# Designing a minibinder for an MTH938/NDUFAF3 family protein

The target is an MTH938/NDUFAF3 family protein from Fangia hongkongensis, possibly a single domain of it.

Target sequence: MNLELEQPDSNIYIKHFENGKIAFPQHESSKNVIFDREKIIVPDWSVSKITCLNEENIKALIHPKYEIVLLGTGNSLIIPPKEILHAFAKIGKSLDFMNSNAACRTFNLLAHDEREVIAAIIV

Starting binder sequence: MKLSKEKKEELKELIKEYREASREVLEAITGGEPIDIESVARAKELANEIAALKGSLEVWLAVRRFFSTIMELIDEQEEKQ

Predicted starting complex, target first:
Amino acid sequence: MNLELEQPDSNIYIKHFENGKIAFPQHESSKNVIFDREKIIVPDWSVSKITCLNEENIKALIHPKYEIVLLGTGNSLIIPPKEILHAFAKIGKSLDFMNSNAACRTFNLLAHDEREVIAAIIV
Amino acid sequence: MKLSKEKKEELKELIKEYREASREVLEAITGGEPIDIESVARAKELANEIAALKGSLEVWLAVRRFFSTIMELIDEQEEKQ
Repeated sequence: MNLELEQPDSNIYIKHFENGKIAFPQHESSKNVIFDREKIIVPDWSVSKITCLNEENIKALIHPKYEIVLLGTGNSLIIPPKEILHAFAKIGKSLDFMNSNAACRTFNLLAHDEREVIAAIIV
Repeated sequence: MKLSKEKKEELKELIKEYREASREVLEAITGGEPIDIESVARAKELANEIAALKGSLEVWLAVRRFFSTIMELIDEQEEKQ
């Protein structure tokens, strides 16, 4: 018995990011979101401003499975708090932050190459 | 690589902006001036956009590695103050 099932619509990728919305193959959202290649992990991320990042709201991002952590900071680049940058450095990772449109394009590039990427996007 | 006319124009604009932003960072480094984190983050963002638009994972990874080194330099200069 083959227990591996084909799931042709299981891959997460961004179809477009515009007009305050992020569009996935099966739905779109105007809420801030965390997702990886397989699923939307946090469909309504409680972080509205990058300056409010803290240890609790980044917990999903620091999971050991993720090689690359992307942060989309909205329509413009916003530098995360130094404490947050240091939190990632303590676990041997860097937080890759950029404007949200760039983060979406980068996610698609990395996910297409099957990298273990997680993205947190301010929409 | 498949680039539409619109993506080629976007790429040209991004490269122009990147040259300006990276020059500012390089002038700070070569002139012995403190490196500004906002200037570095801007240059990195532009390089990332260029790599993503070209669809080049290799370039994206190289950008990531290079700017990690720059960020370490910023951390070192702040510790010496």

All structures and binding changes here are computer predictions, not laboratory measurements.

## Mutant 1

Q: What happens when binder Leu53, in helix 2, changes to Ser?

A: Computed binding goes down, so the starting design remains the incumbent. Both side chains only graze target Arg105, leaving the loss unexplained by contacts. Serine may support the binder's own helix and packing less well than leucine.

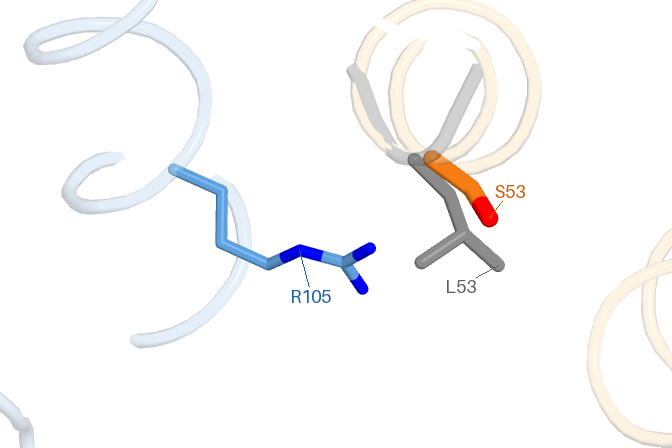
Leu53 to Ser beside target Arg105, with the old side chain gray, the new one orange and target residues blue. Only one of the repeated predictions is pictured each time, with dashes for its possible hydrogen bonds; a bond that most other predictions lack is treated as absent in the text.

## Mutant 2

Q: How does Ala41 to Val, in the binder's second helix, fare?

A: It brings a large predicted loss and is discarded. Alanine nestles against target Ile79 and Phe97, whereas the valine mutant cannot be reliably placed on the target. The space is probably too tight for a branched side chain.

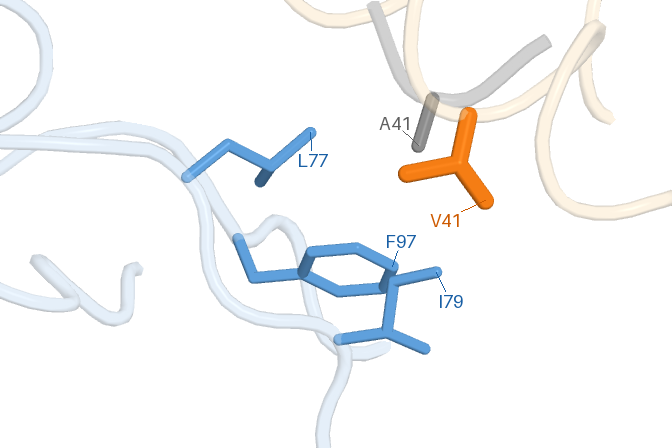
Ala41 to Val, with target Leu77, Ile79 and Phe97.

## Mutant 3

Q: Binder helix 2 takes Glu38 to Asn, Arg42 to His and Glu45 to Met. What follows?

A: The trio is computed to be unfavorable and is dropped. Position 38 still lies against target Ile79, and position 42 still skims target Leu77. Glu45, however, hydrogen-bonds to target Asn99, including its backbone, and methionine gives up that bonding along with contact to target Met98. This is the likeliest cause, though it is not isolated.

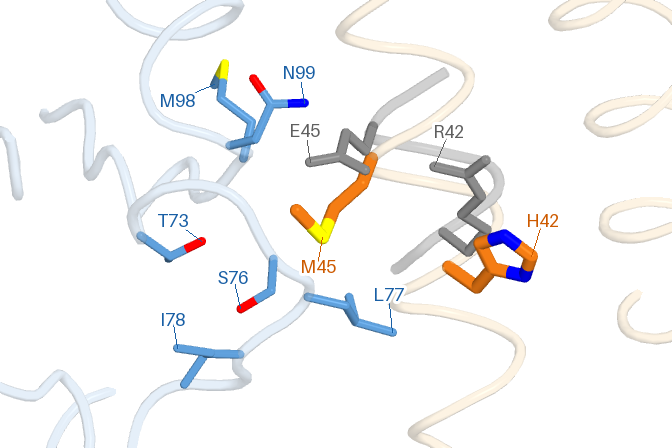
Glu45 to Met and Arg42 to His, with target residues including Leu77, Met98 and Asn99.

## Mutant 4

Q: What about binder Leu53 to Asn together with Leu61 to Val, in helix 3?

A: The pair is expected to hurt, and the incumbent stands. The shorter Val61 draws back from target Arg115, while Asn53 stays at the fringe of target Arg105. Binder Asn48 gains contact with target Met98, evidently without compensating. Either mutation could be responsible.

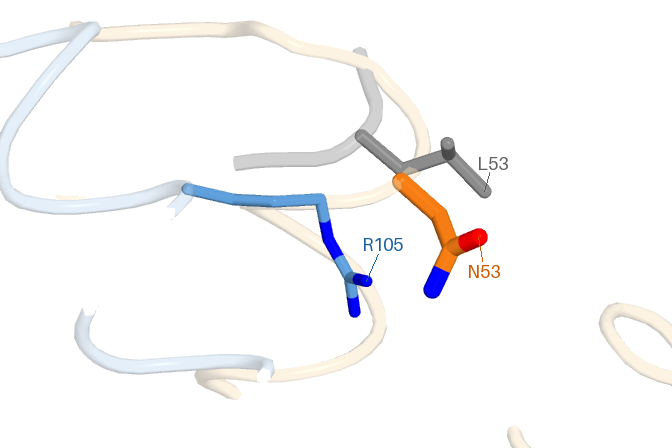
Leu53 to Asn, with target Arg105.

## Mutant 5

Q: What comes of Ser56 to Ala, in a binder loop, with Leu57 to Ala and Glu78 to Gln in helix 3?

A: Computed binding falls steeply, and none is kept. In the incumbent, Ser56 brushes target Leu109, Leu57 rests on target Asp113, and Glu78 forms a salt bridge with target Lys82. The mutant has no trustworthy bound arrangement, so lost bulk and lost charge are only suspects.

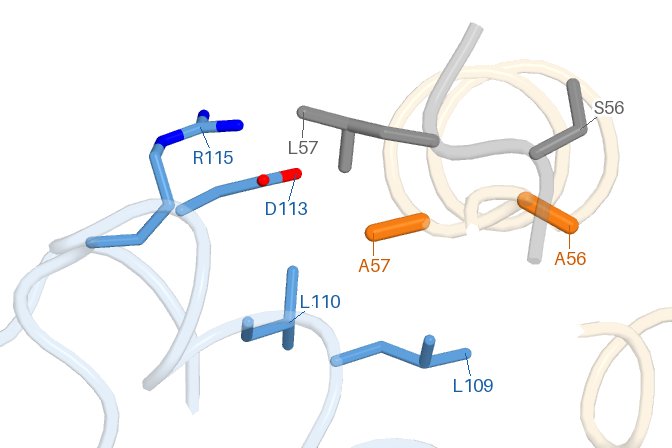
Leu57 to Ala and Ser56 to Ala, with target Leu109, Leu110, Asp113 and Arg115.

## Mutant 6

Q: What is the effect of Glu38 to Trp in binder helix 2?

A: This is a predicted gain, and the mutant becomes the incumbent. Both residues lie against Ile79, in a target loop. A broad aromatic ring presumably covers that hydrophobic side chain better than a charged glutamate does.

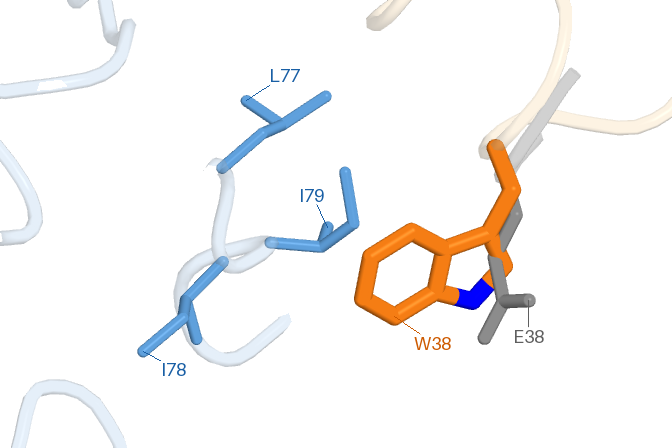
Glu38 to Trp, with target Leu77, Ile78 and Ile79.

## Mutant 7

Q: How does the binder respond to Leu57 to His plus Glu78 to Met?

A: The combination is predicted to be strongly deleterious and is set aside. His57 adds contact with target Leu109 and a hydrogen bond to target Asp113. Met78 still touches target Lys82 but cannot form the salt bridge. The missing charge or a poorly accommodated histidine ring could account for the loss.

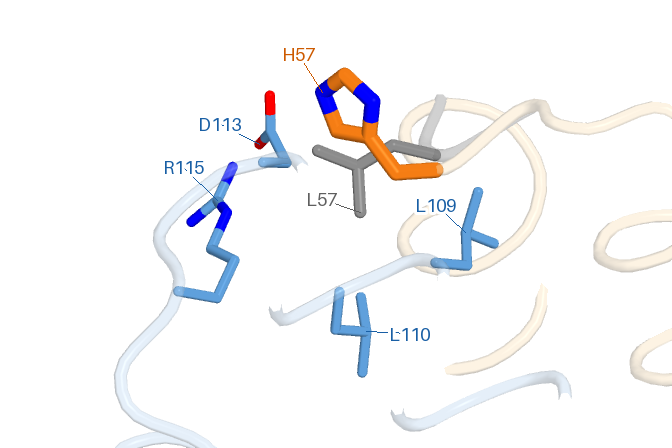
Leu57 to His, with target Leu109, Leu110, Asp113 and Arg115.

## Mutant 8

Q: What if binder Lys7, in helix 1, changes to Glu, and Glu45 to Asp?

A: Computed binding drops sharply, so the incumbent stays. Position 7 has no consistent target contact either way, and Asp45 keeps glutamate's partners and hydrogen bonds. Elsewhere, binder Ala41 trades target Phe97 for Ile79, and binder Trp60 loses target Leu109. The shorter acid may pull the binder out of position, although Glu7 could also contribute.

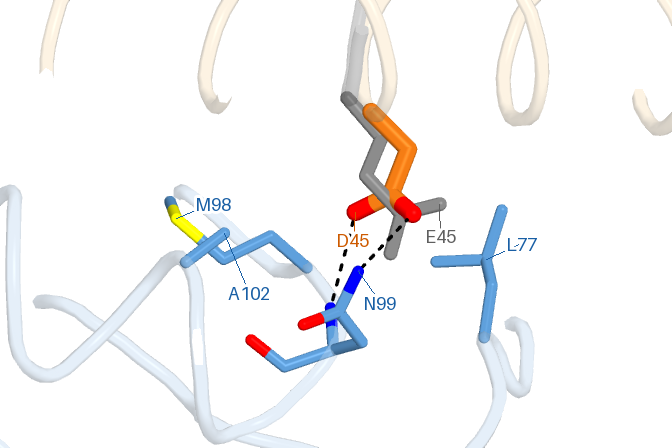
Glu45 to Asp, with target Leu77, Met98, Asn99 and Ala102.

## Mutant 9

Q: How does Glu49 to Tyr, in binder helix 2, turn out?

A: It is expected to hurt badly and is rejected. Glutamate hydrogen-bonds to target Asn99 and touches Ala102. Tyrosine keeps the Ala102 contact, leans on target Arg105, and bonds to target Asn101 and Arg105 in place of Asn99. These new contacts do not explain the loss, but the ring may be too bulky here.

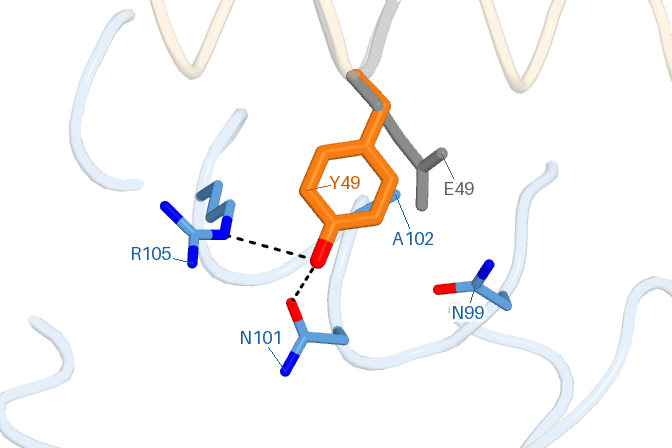
Glu49 to Tyr, with target Asn99, Asn101, Ala102 and Arg105.

## Mutant 10

Q: What results from binder Glu13 to Arg in helix 1, with Ile37 to Arg and Trp38 to Tyr in helix 2?

A: The set is predicted to be neutral and is not adopted. Position 13 makes no lasting target contact. Arg37 keeps a faint touch on target Ile79 but loses that on Leu85, while Tyr38 spans target Leu77 as well as Ile79. Tyrosine seems a workable substitute, unless opposing effects cancel.

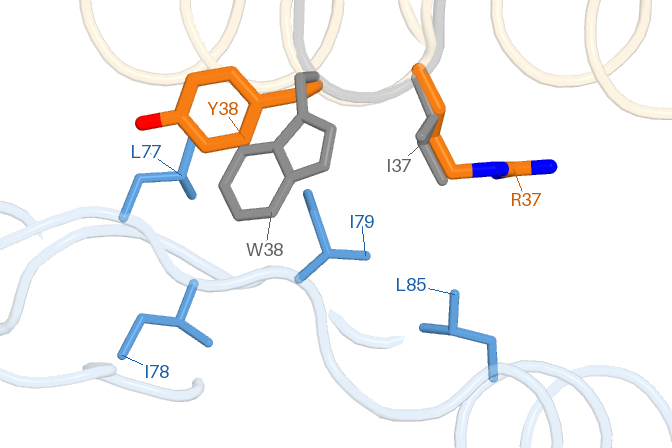
Trp38 to Tyr and Ile37 to Arg, with target Leu77, Ile78, Ile79 and Leu85.

## Mutant 11

Q: What does Arg42 to Tyr do in the binder's second helix?

A: Computed binding hardly moves, and Arg42 stays. Tyrosine settles onto target Leu77, which arginine only skims. Meanwhile binder Glu45 loses Leu77 and binder Trp60 loses target Leu70, so packing appears to be redistributed with no net benefit.

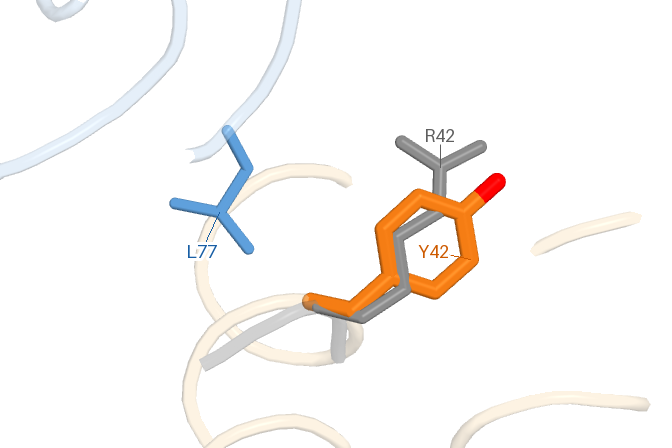
Arg42 to Tyr, with target Leu77.

## Mutant 12

Q: Consider binder Glu10 to Leu, in helix 1, with Trp38 to Phe and Leu61 to Ile. What happens?

A: The result is a predicted loss, leaving the incumbent in place. Leu10 forfeits the salt bridge to target Arg105, and binder Trp60 slips off target Leu70. Phe38 covers target Leu77 in addition to Ile79, and position 61 remains marginal to target Arg115. The broken salt bridge is a plausible but unproven cause.

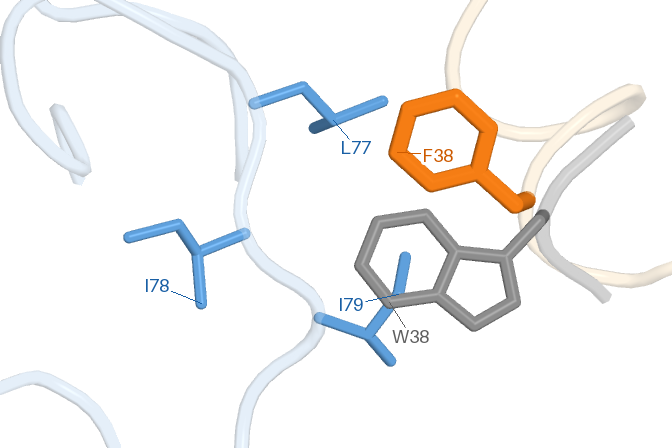
Trp38 to Phe, with target Leu77, Ile78 and Ile79.

## Mutant 13

Q: What is the outcome of Asp75 to Gln in binder helix 3?

A: The mutation is computed to make little difference and is not retained. The longer glutamine rests against target His86, which aspartate scarcely reaches. This contact apparently contributes little.

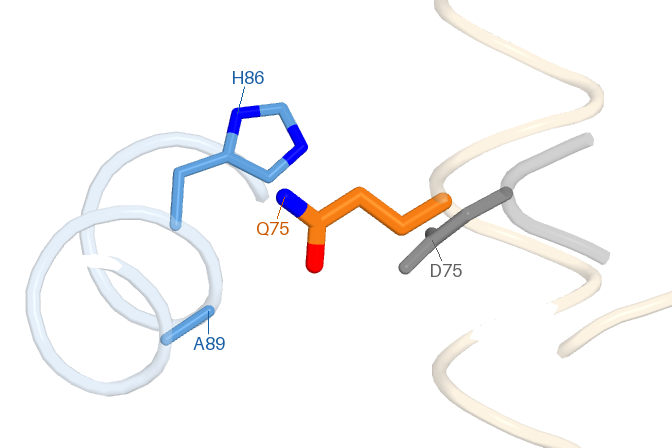
Asp75 to Gln, with target His86 and Ala89.

## Mutant 14

Q: How do binder Lys44 to Tyr, in helix 2, and Glu78 to Asn fare together?

A: They are computed to be highly unfavorable and are abandoned. Lys44 pairs with target Asp96 and Glu78 with target Lys82, and neither uncharged replacement can form a salt bridge. With no dependable model of the mutant complex, the lost charges cannot be separated from possible crowding by tyrosine.

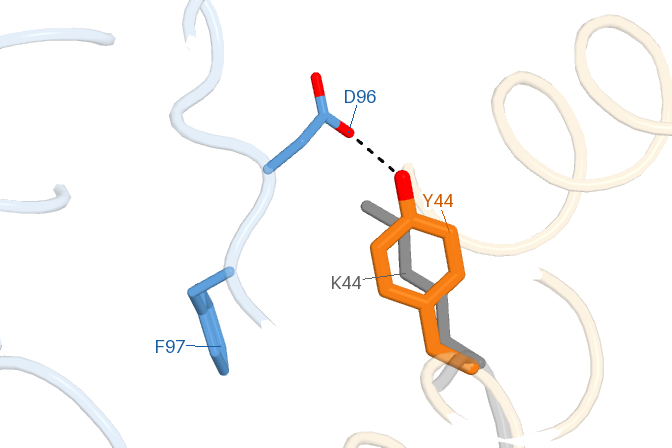
Lys44 to Tyr, with target Asp96 and Phe97.

## Mutant 15

Q: What follows from binder Trp38 to Tyr, Leu53 to Val and, in helix 3, Trp60 to Tyr?

A: Computed binding goes up, and all three pass into the new incumbent. Tyr60 keeps tryptophan's contacts with target Ile68, Thr106 and Leu110, gives up Leu70 and Leu109, and hydrogen-bonds to target Asp96. Its ring and hydroxyl plausibly suit a hydrophobic patch bordered by an acid.

Tyr38 adds target Leu77, while Val53 only grazes target Arg105. Binder Asn48 also meets target Met98, and binder Arg64 bonds to the backbone of target Glu67. No single mutation can take the credit.

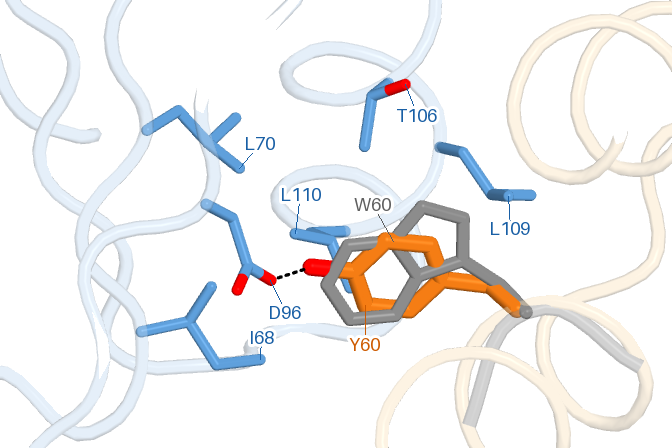
Trp60 to Tyr, with target Ile68, Leu70, Asp96, Thr106, Leu109 and Leu110.

## Mutant 16

Q: Binder helix 3 takes Arg64 to Lys and Glu78 to Gln. What is the effect?

A: Predicted binding is essentially unchanged, so the incumbent holds. Lys64 preserves the salt bridge to target Asp96, with less packing, and hydrogen-bonds to target Ser94 instead of Glu67. Gln78 loses the salt bridge to target Lys82, and binder Glu49 loses its bond to target Asn99. Neither interaction looks essential here, which cautions against blaming position 78 alone for earlier losses.

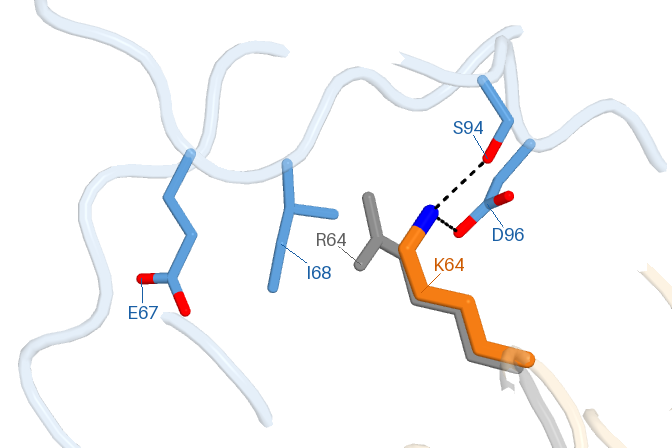
Arg64 to Lys, with target Glu67, Ile68, Ser94 and Asp96.

## Mutant 17

Q: What happens with binder Val53 to Glu?

A: A large predicted loss follows, and valine stays. Glu53 forms a salt bridge with target Arg105, which valine hardly reaches, but binder Glu10 loses its own bridge to that arginine. The acids may compete. Since serine and asparagine also appear in predicted losses, position 53 may simply need a hydrophobic residue.

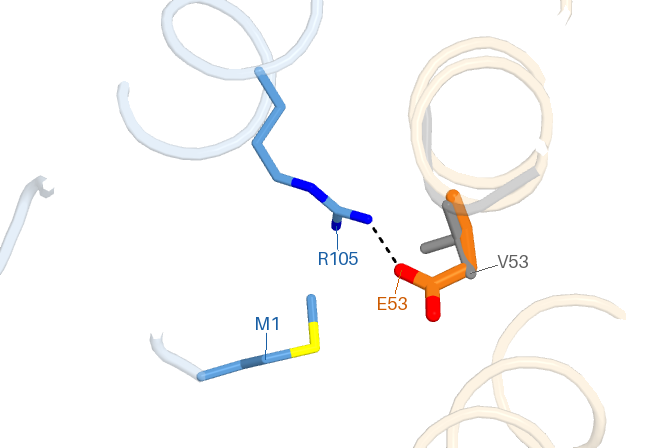
Val53 to Glu, with target Met1 and Arg105.

## Mutant 18

Q: How does binder Glu49 to Val combined with Leu57 to Val fare?

A: The pair is predicted to be beneficial and becomes the incumbent. Val49 gives up the hydrogen bond to target Asn99 but still sits against target Ala102. Val57 keeps target Asp113 and adds Leu109. Compact hydrophobic side chains may fit this target helix more snugly, though their separate contributions are unknown.

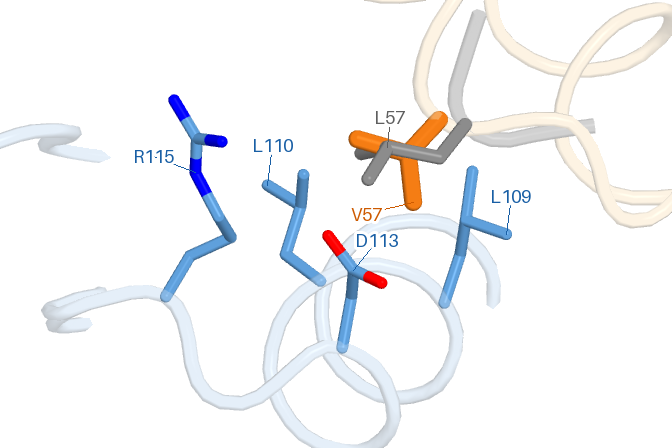
Leu57 to Val, with target Leu109, Leu110, Asp113 and Arg115.

## The resulting design

Mutant 18 is the best overall, with a confidently modelled interface and a large predicted gain over the start. It carries Glu38 to Tyr, Glu49 to Val, Leu53 to Val, Leu57 to Val and Trp60 to Tyr.

Final binder sequence: MKLSKEKKEELKELIKEYREASREVLEAITGGEPIDIYSVARAKELANVIAAVKGSVEVYLAVRRFFSTIMELIDEQEEKQ

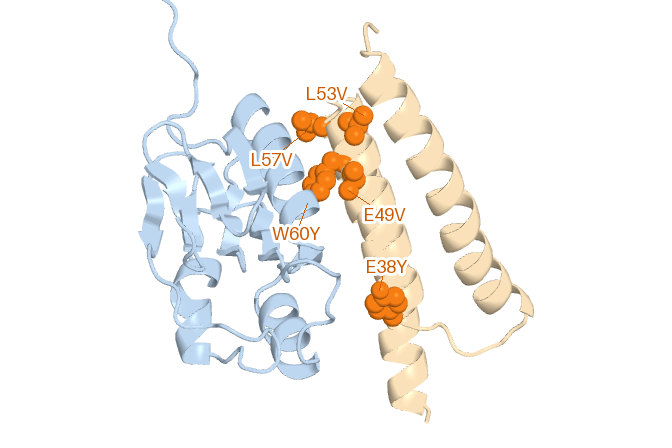
The whole final complex, with the target pale blue, the binder pale orange and side chains that differ from the start as orange spheres.

## What this target wants from a binder

Binder helices 2 and 3 carry most of the interface. In helix 2, the predictions favor an aromatic residue at 38 over target Leu77 and Ile79, tiny Ala41 against target Phe97, and Glu45 bonding to target Asn99. In helix 3, they favor Tyr60 among target Ile68, Thr106 and Leu110, with its hydroxyl reaching target Asp96. Valines at binder 49 and 57 suit the target helix running from Ala102 to Asp113. The support for Tyr60 and these valines comes only from combined mutations.

The best design also keeps positive charges at binder 44 and 64 facing target Asp96, and binder Glu10 paired with target Arg105. The salt bridge from binder Glu78 to target Lys82 appears more negotiable.

The clearest things to avoid, by prediction, are valine at binder 41, a bulky ring at 49, and polar or acidic residues at 53. Extra contact at binder 42 or 75 brings no computed benefit, and a new hydrogen bond or salt bridge can accompany a large predicted loss.